# Side-chain requirements of a minibinder against a Chryseobacterium exonuclease domain

The target was an exonuclease domain-containing protein from Chryseobacterium, and the sequence used may represent one domain of it. The site combined a largely nonpolar patch, formed by strands and the C-terminal helix, with a neighboring helix and loop rich in basic and aromatic residues.

Target sequence: MKTTNQIIIVDLEATCWENDRIPIGQKVDIIEMGICKLDLISNTISQKQSIYVIPERSEINSFCTKLTGITPQLIEEKGIYFEEACEKIRDEYNPELLTWAGYGNFDREQIIEQSDWLGIENPFSEQYLDVMYEFKRHFRLYKSMGLKRALDYLKMDFEGNHHSGADDAYNTAKILNKILE

Starting binder, 64 residues: MKYKDLSKAERVEMALYDEKVKEYENYLLGIDDDDDDDDDELDELVQLIQDIADQIYIKYYINR

Structure prediction before any mutation:
Amino acid sequence: MKTTNQIIIVDLEATCWENDRIPIGQKVDIIEMGICKLDLISNTISQKQSIYVIPERSEINSFCTKLTGITPQLIEEKGIYFEEACEKIRDEYNPELLTWAGYGNFDREQIIEQSDWLGIENPFSEQYLDVMYEFKRHFRLYKSMGLKRALDYLKMDFEGNHHSGADDAYNTAKILNKILE
Amino acid sequence: MKYKDLSKAERVEMALYDEKVKEYENYLLGIDDDDDDDDDELDELVQLIQDIADQIYIKYYINR
Repeated sequence: MKTTNQIIIVDLEATCWENDRIPIGQKVDIIEMGICKLDLISNTISQKQSIYVIPERSEINSFCTKLTGITPQLIEEKGIYFEEACEKIRDEYNPELLTWAGYGNFDREQIIEQSDWLGIENPFSEQYLDVMYEFKRHFRLYKSMGLKRALDYLKMDFEGNHHSGADDAYNTAKILNKILE
Repeated sequence: MKYKDLSKAERVEMALYDEKVKEYENYLLGIDDDDDDDDDELDELVQLIQDIADQIYIKYYINR
């Protein structure tokens, strides 16, 4: 049995459409992977970054840019393909034996779906925590709360910019670390 | 041993176990993640099962 003292936190931004109406022939694709590492011994969060990803099955429209802050130009300048992003994560985080976490199940499900579509291995382990569910269970709530509302519930400030993947991952790590106290 | 005596790493391991139990409960009970149903009795049952799962985990996996 392996006990981990470090958790990888992810938060994705993906292509999205008004009213969640996906155009025929397109699919939801990751355009940003926010990522950081939470150390459970020192209670510190480190290695916060955004990895921008080139969507291969859809395009970034103006609605998506308005919601995420991510422009086609940013992806042209800084984006890498999903397989390259996975390799970068393997190199920098050594994630295979670590628990990973996100706020809700979308992040896990999307990474698995895109890995399967490309026929590549998911860089993360099978040990995933849904921090949104863990928050709900910890406080015995009837309904889940979004990230900002959960921080407000804990009387903690949101640090950084909304819908920045890196900042959302960081704030998710803050919530997880708090509810593990 | 009680929950308060667990390290954060042990609490994470228990949470991983509990989420596996939740996935099985959702399958058996037909619960949809997007459901905004106000069925308080079902929610209470799920929470009770999760509390029992915590006790089992502490007894058999943490206390060895």

In the starting model, binder helix 1 lay across target I7, T99, L129 and L180, while helix 2 faced target R137, R140 and Y142. Each step mutated the best design so far, termed the parent, and was compared with it. All structures and binding outcomes were predicted, and none rests on an affinity measurement.

## 1. K8Q+E44A

K8Q+E44A was computed to be strongly unfavorable. In the parent, K8 of helix 1 packed against target L40, L180 and E181 and hydrogen-bonded to N43 and N177, whereas E44 of helix 2 only grazed target Y142. The variant could not be placed reliably. Losing lysine's reach and charge seemed the likelier cause, although the mutations were not separated.

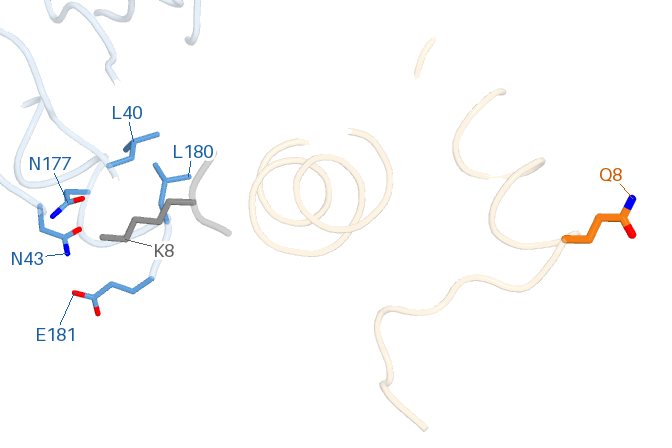
K8Q overlaid on the parent's pose near target L40, N43, N177, L180 and E181, with the old side chain gray, the new one orange and target residues blue. In every panel, a dashed line is a polar contact in that particular model; the text goes by what most predictions agree on, which may be fewer bonds.

## 2. E13Y+A15F+Q50R

The prediction for E13Y+A15F+Q50R was unfavorable. Binder E13 had hydrogen-bonded to target T3, A15 had lightly touched L129, E134 and R137, and Q50 had rested against R137. No dependable binding geometry emerged. The rings may have crowded helix 1, or the arginine may have repelled target R137.

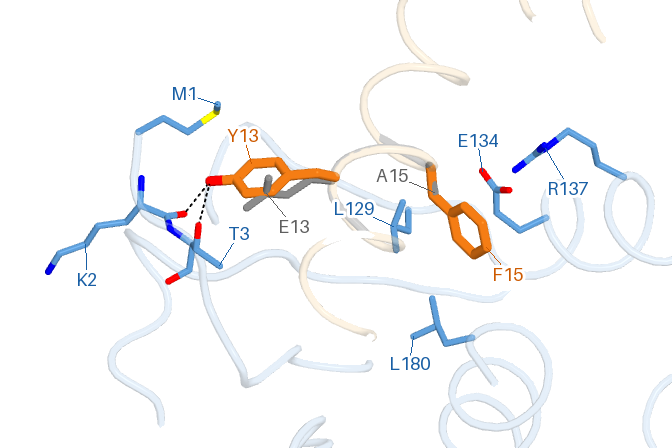
A15F and E13Y with target T3, L129, E134 and R137.

## 3. Q47Y

Q47Y, in helix 2, was computed to be favorable and became the parent. The glutamine had packed against and hydrogen-bonded to target R140. Tyrosine packed against both R137 and R140 and hydrogen-bonded to the backbone of L141. The gain plausibly came from pairing a broad ring, well suited to arginine side chains, with a hydroxyl able to reach the target's main chain.

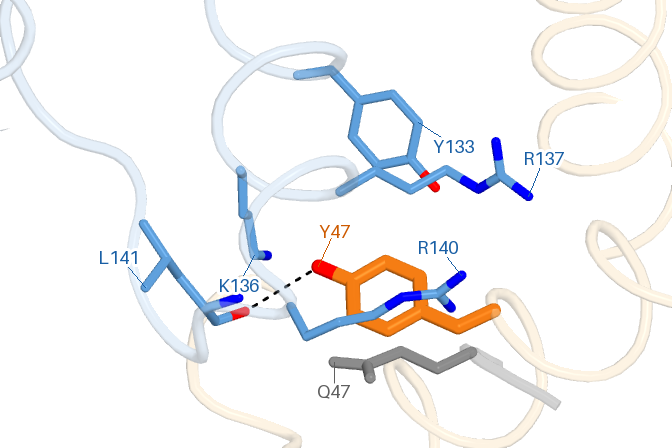
Q47Y with target R137, R140 and L141.

## 4. V12R+E44D

With V12R+E44D, the computed outcome was strongly unfavorable. Binder V12 had nestled among target I7, T99 and L180, and E44 had lain against Y142. The variant's position on the target was uncertain. Forcing a long, charged residue into a mostly nonpolar patch probably mattered more than shortening an acid, though this step could not establish that.

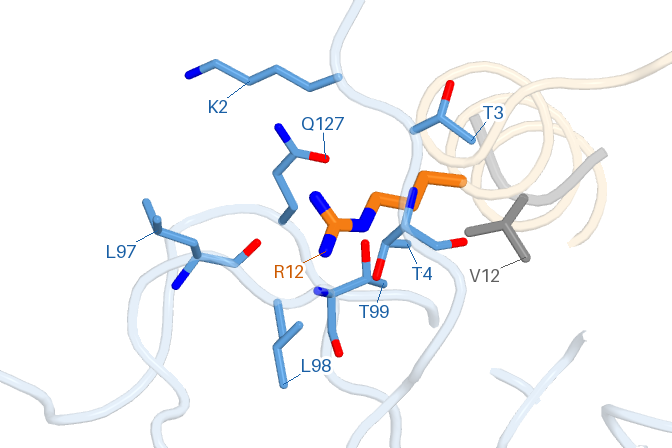
V12R overlaid on the parent's pose near target T3, L98, T99 and Q127.

## 5. E19R

E19R proved unfavorable in the calculation. This helix 1 glutamate had packed against target L129, D130, Y133 and E134 and hydrogen-bonded to the D130 backbone. Arginine retained only Y133, while binder E13 gained a hydrogen bond to target T3. The mutation removed a like-charge approach to E134, but the glutamate's fit apparently outweighed that repulsion.

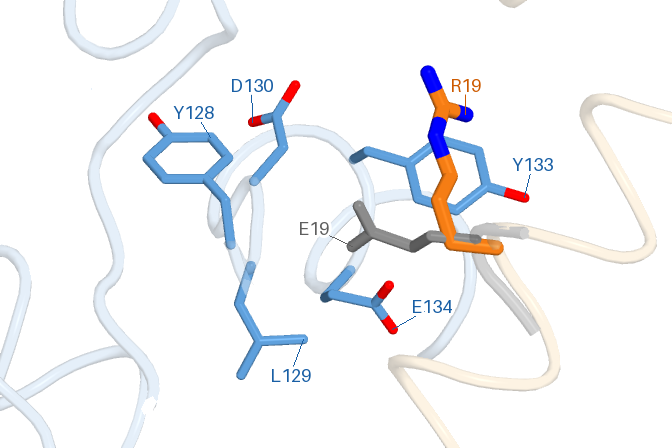
E19R with target L129, D130, Y133 and E134.

## 6. D38E+D51R

The pair D38E+D51R was predicted to be unfavorable. Binder D38, in the connecting loop, had brushed target K143, and D51 in helix 2 had formed a salt bridge with R140. Neither replacement held a lasting contact. Reversing the charge opposite R140 was the more natural explanation, although it was not tested alone.

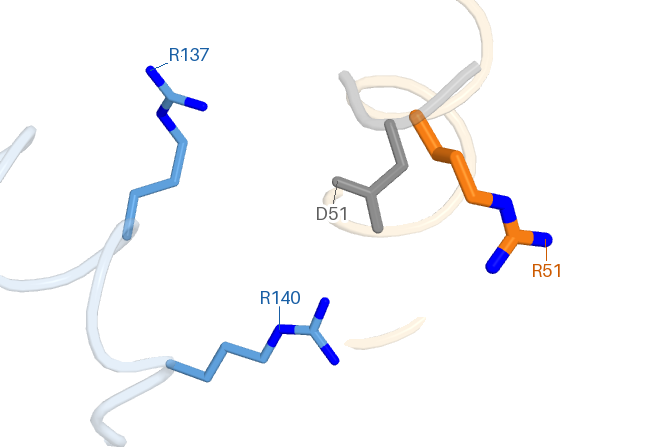
D51R with target R137 and R140.

## 7. A9E+Y47L

A9E+Y47L was computed to be markedly unfavorable. Binder residue 9 stayed marginal, skimming target T4 and N5. Leucine at 47 still packed against target R137 and R140 but had no hydroxyl for the L141 backbone. Binder K8 also lost its packing against L180 and E181 and its bond to the N177 backbone, which a new salt bridge from binder D38 to K143 evidently did not offset. With both helices affected, either mutation could have been responsible.

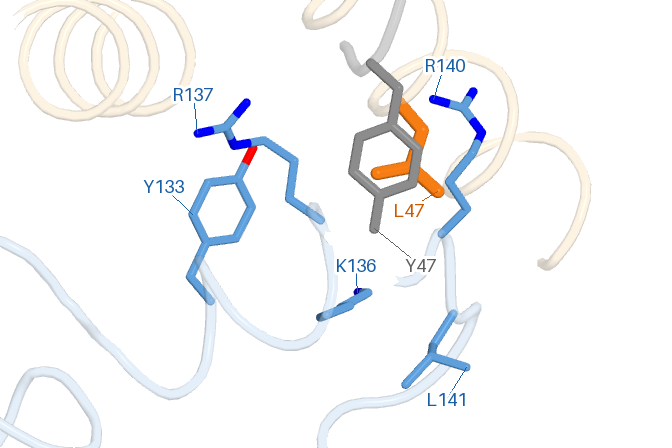
Y47L with target R137, R140 and L141.

## 8. L16F

On its own, L16F had a strongly unfavorable predicted effect. The helix 1 leucine had fitted against target T99 and the strand residues Q127, Y128 and L129. With phenylalanine, no convincing complex was obtained. Since both residues are hydrophobic, the result suggested a requirement for a particular shape, which the larger, rigid ring did not meet.

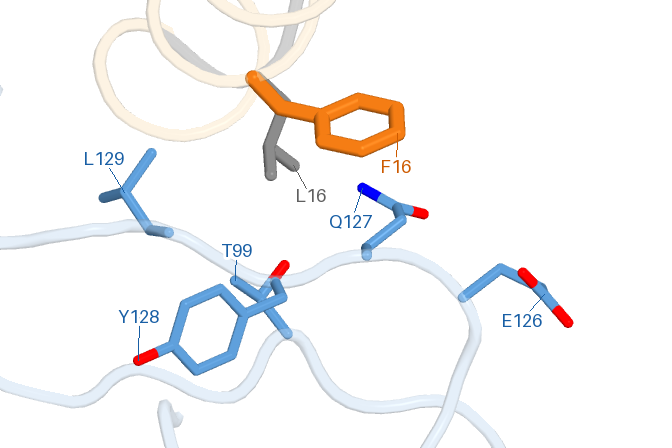
L16F with target T99, Q127, Y128 and L129.

## 9. E19W

E19W was computed to be unfavorable. Like arginine, tryptophan kept only target Y133 among the glutamate's partners and lost the hydrogen bond to the D130 backbone. Binder L16 also left target Y128, although A15 gained packing with E134 and E13 bonded to T3. The indole's larger surface seemed a poor substitute for the glutamate's close fit.

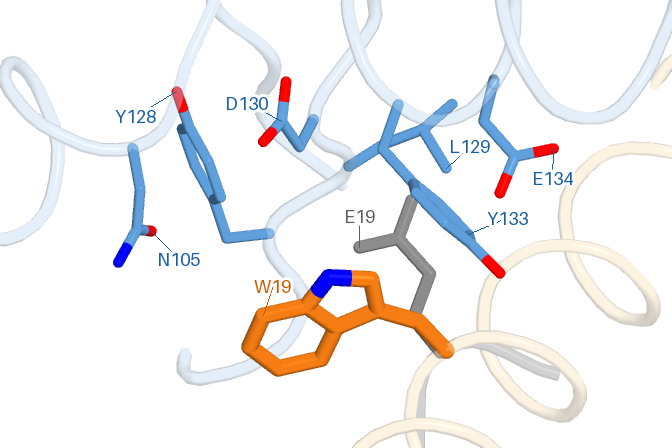
E19W with target L129, D130, Y133 and E134.

## 10. L16I+D54L

For L16I+D54L, the calculation was strongly unfavorable. Isoleucine kept the leucine's target partners, while residue 54 in helix 2 lost a faint contact with R137. Around position 16, binder R11, V12 and E19 lost packing with target L180, T99 and L129, respectively, as A15 met E134 and K20 bonded to Q127. Isoleucine's different branching may have reseated helix 1, but removing an acid near R137 could also have contributed.

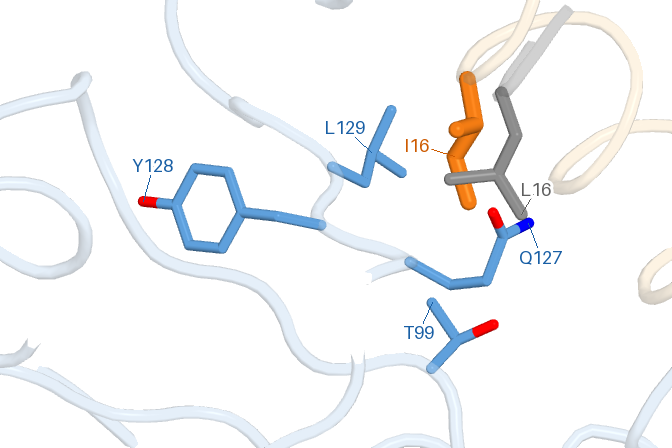
L16I with target T99, Q127, Y128 and L129.

## 11. E19Q+Q50D

E19Q+Q50D gave an unfavorable prediction. Glutamine preserved the hydrogen bond to the target D130 backbone but, like the other replacements at 19, lost packing with L129 and E134. Aspartate at 50 gave up the parent's hydrogen bond to target Y133, and helix 2 also lost contacts with K136, R137 and Y142. Binder E23 gained a salt bridge to target R108. Keeping the backbone bond was thus insufficient in this pair, though the cost could not be apportioned.

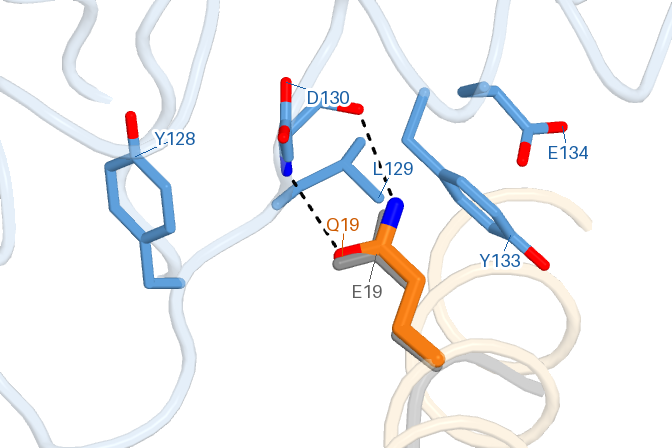
E19Q with target L129, D130, Y133 and E134.

## 12. D40Q+D43E+Y57F

D40Q+D43E+Y57F was computed to be essentially neutral, and the parent was retained. Binder Q40 kept its packing against target Y142 and added a hydrogen bond. E43 preserved the salt bridge to K136 and packed against K136 and Y142, while residue 57 remained clear of the target. This end of helix 2 appeared tolerant of conservative changes, but the added contacts brought no net predicted benefit.

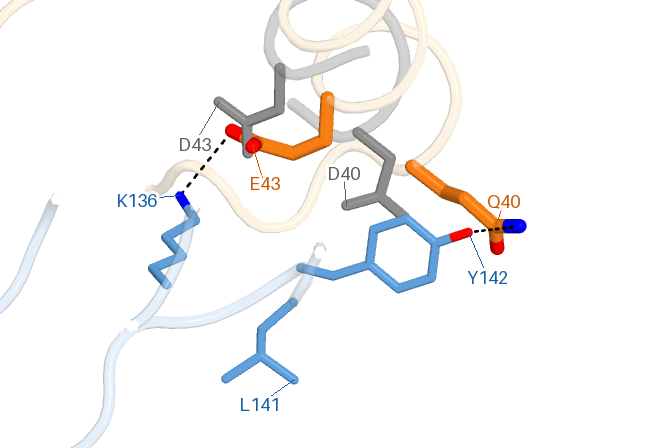
D43E and D40Q with target K136, L141 and Y142.

## 13. A15I

The modelled effect of A15I was unfavorable. Isoleucine packed against target L129 and E134, which alanine had only brushed. However, binder L16 lost target Y128, and E19 lost both L129 and its bond to the D130 backbone. New contacts from binder Q50 to Y133 and R137 did not compensate. The extra bulk apparently displaced better-placed neighbors on helix 1.

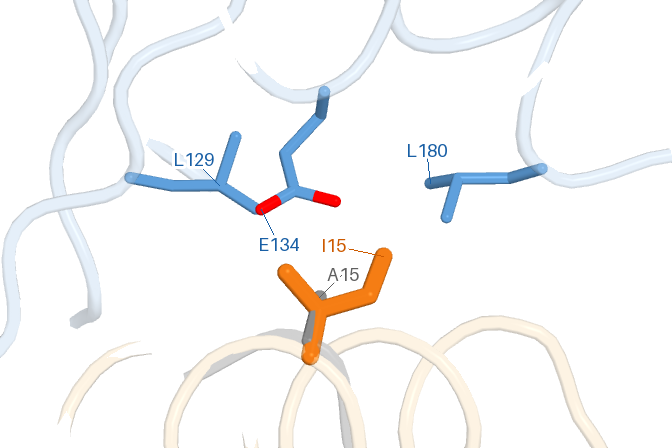
A15I with target L129, E134 and L180.

## 14. D43V+E44D

D43V+E44D was computed to be favorable, and both mutations joined Q47Y in the parent. Position 43 exchanged a salt bridge with target K136 for nonpolar packing against Y142. D44 kept its predecessor's contact with Y142 and added a hydrogen bond, while binder Y47 gained a bond to the K136 backbone. Helix 2 may have settled more closely against the target, although neither mutation was isolated. The presence of E44D here also strengthened the case against V12R in step 4.

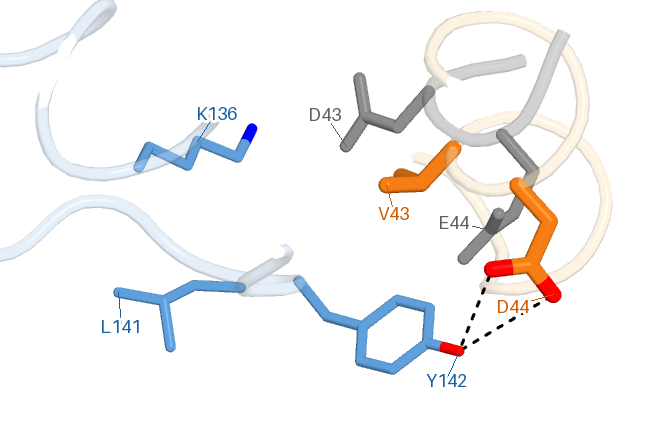
D43V and E44D with target K136, L141 and Y142.

## 15. D18L

A strongly unfavorable result was computed for D18L. The helix 1 aspartate had packed against target R137 and formed a salt bridge with it, whereas leucine scarcely reached it. Binder E19 also lost target L129, although the Y47 backbone gained a hydrogen bond to R140. The size of the penalty suggested that charge pairing with R137 helped hold helix 1 in place.

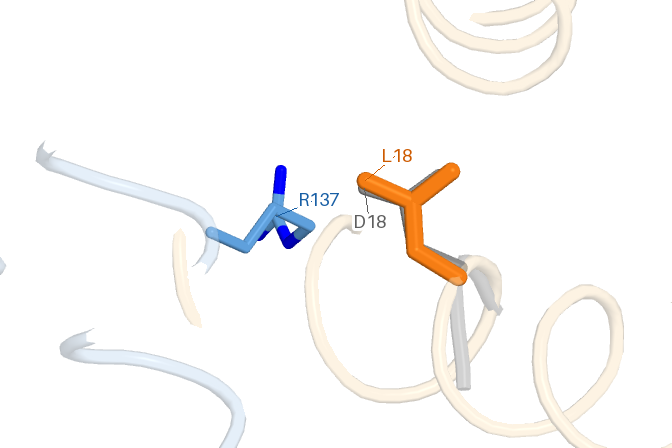
D18L with target R137.

## 16. R11K+E13Q

R11K+E13Q was predicted to be highly unfavorable. Lysine reproduced the arginine's packing against target L180 and its bonds to the L180 and E181 backbone, and binder residue 13 remained peripheral. Nevertheless, the binder shifted, with V12 losing target L129 and both D40 and V43 losing Y142. Arginine's broader hydrogen-bonding group may have fixed the orientation better, but the local contacts did not explain the result or single out either mutation.

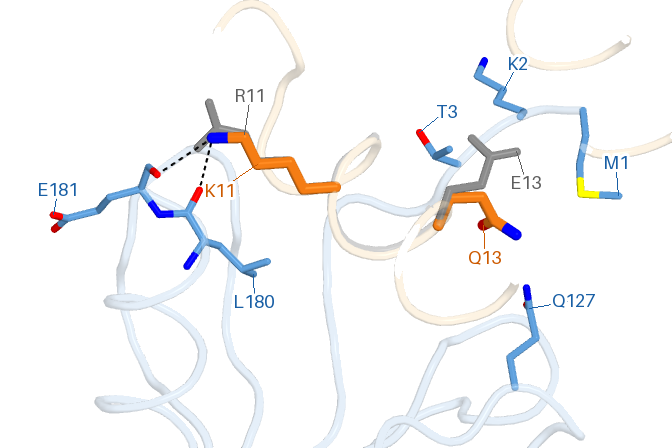
R11K and E13Q with target T3, Q127, L180 and E181.

## 17. M14L+K20Q+Y24A

The combination M14L+K20Q+Y24A was computed to be favorable and was carried forward. None of these helix 1 positions held a persistent target contact before or after, so contacts did not account for the gain. Leucine and alanine both favor helices, making an effect on the binder's own fold conceivable.

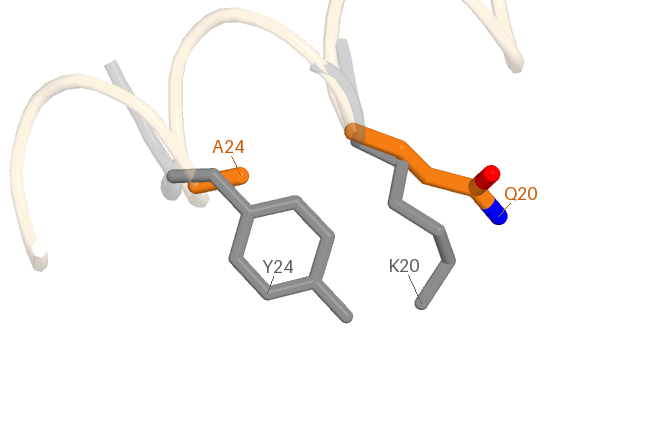
K20Q and Y24A, with no target residue close enough to be drawn.

## 18. D44T

D44T left predicted binding about the same, and the parent was kept. The aspartate had packed against and hydrogen-bonded to target Y142, which threonine only grazed. Binder D35 also lost a salt bridge to target K136. Both interactions therefore seemed dispensable in this background.

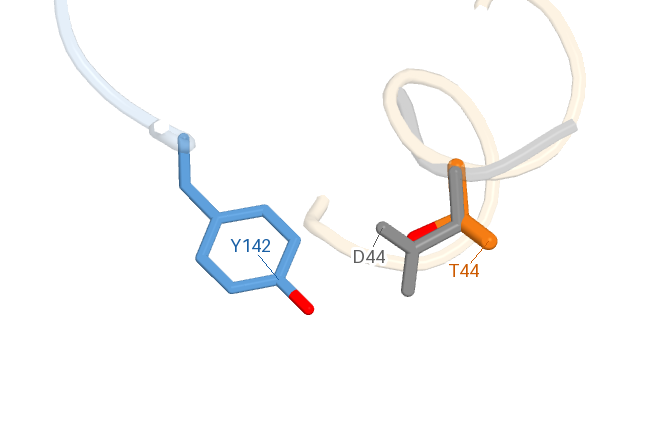
D44T with target Y142.

## The final design and the target's preferences

The best design came from step 17 and carried M14L, K20Q, Y24A, D43V, E44D and Q47Y. It was computed to be far more favorable than the start, and its interface was predicted with confidence.

Final binder: MKYKDLSKAERVELALYDEQVKEAENYLLGIDDDDDDDDDELVDLVYLIQDIADQIYIKYYINR

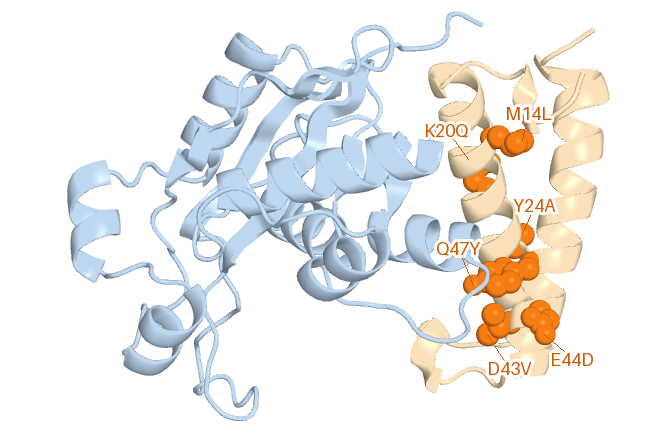
The final complex, with the target pale blue, the binder pale orange and side chains differing from the start as orange spheres.

On binder helix 1, the predictions favored a closely fitted hydrophobic core: valine at 12 against target I7, T99, L129 and L180, leucine at 16 against the Q127–L129 strand, and a small residue at 15. Around it, they favored aspartate at 18 for target R137 and glutamate at 19 for L129 and the D130 backbone, despite the nearby E134. Lysine at 8 and arginine at 11 engaged the target's C-terminal end, although the evidence for each came from paired mutations.

On helix 2, the predictions favored tyrosine at 47, packed against target R137 and R140 and bonded to the K136 and L141 backbone. Acids at 51 and 54 complemented those arginines. Valine at 43 with aspartate at 44 suited target Y142, though position 44 also accepted threonine. The changes to avoid, on this computed evidence, were added bulk at 15 or 16, replacement of the acids at 18 and 19, and probably a large charged residue at 12 or a positive charge facing R140.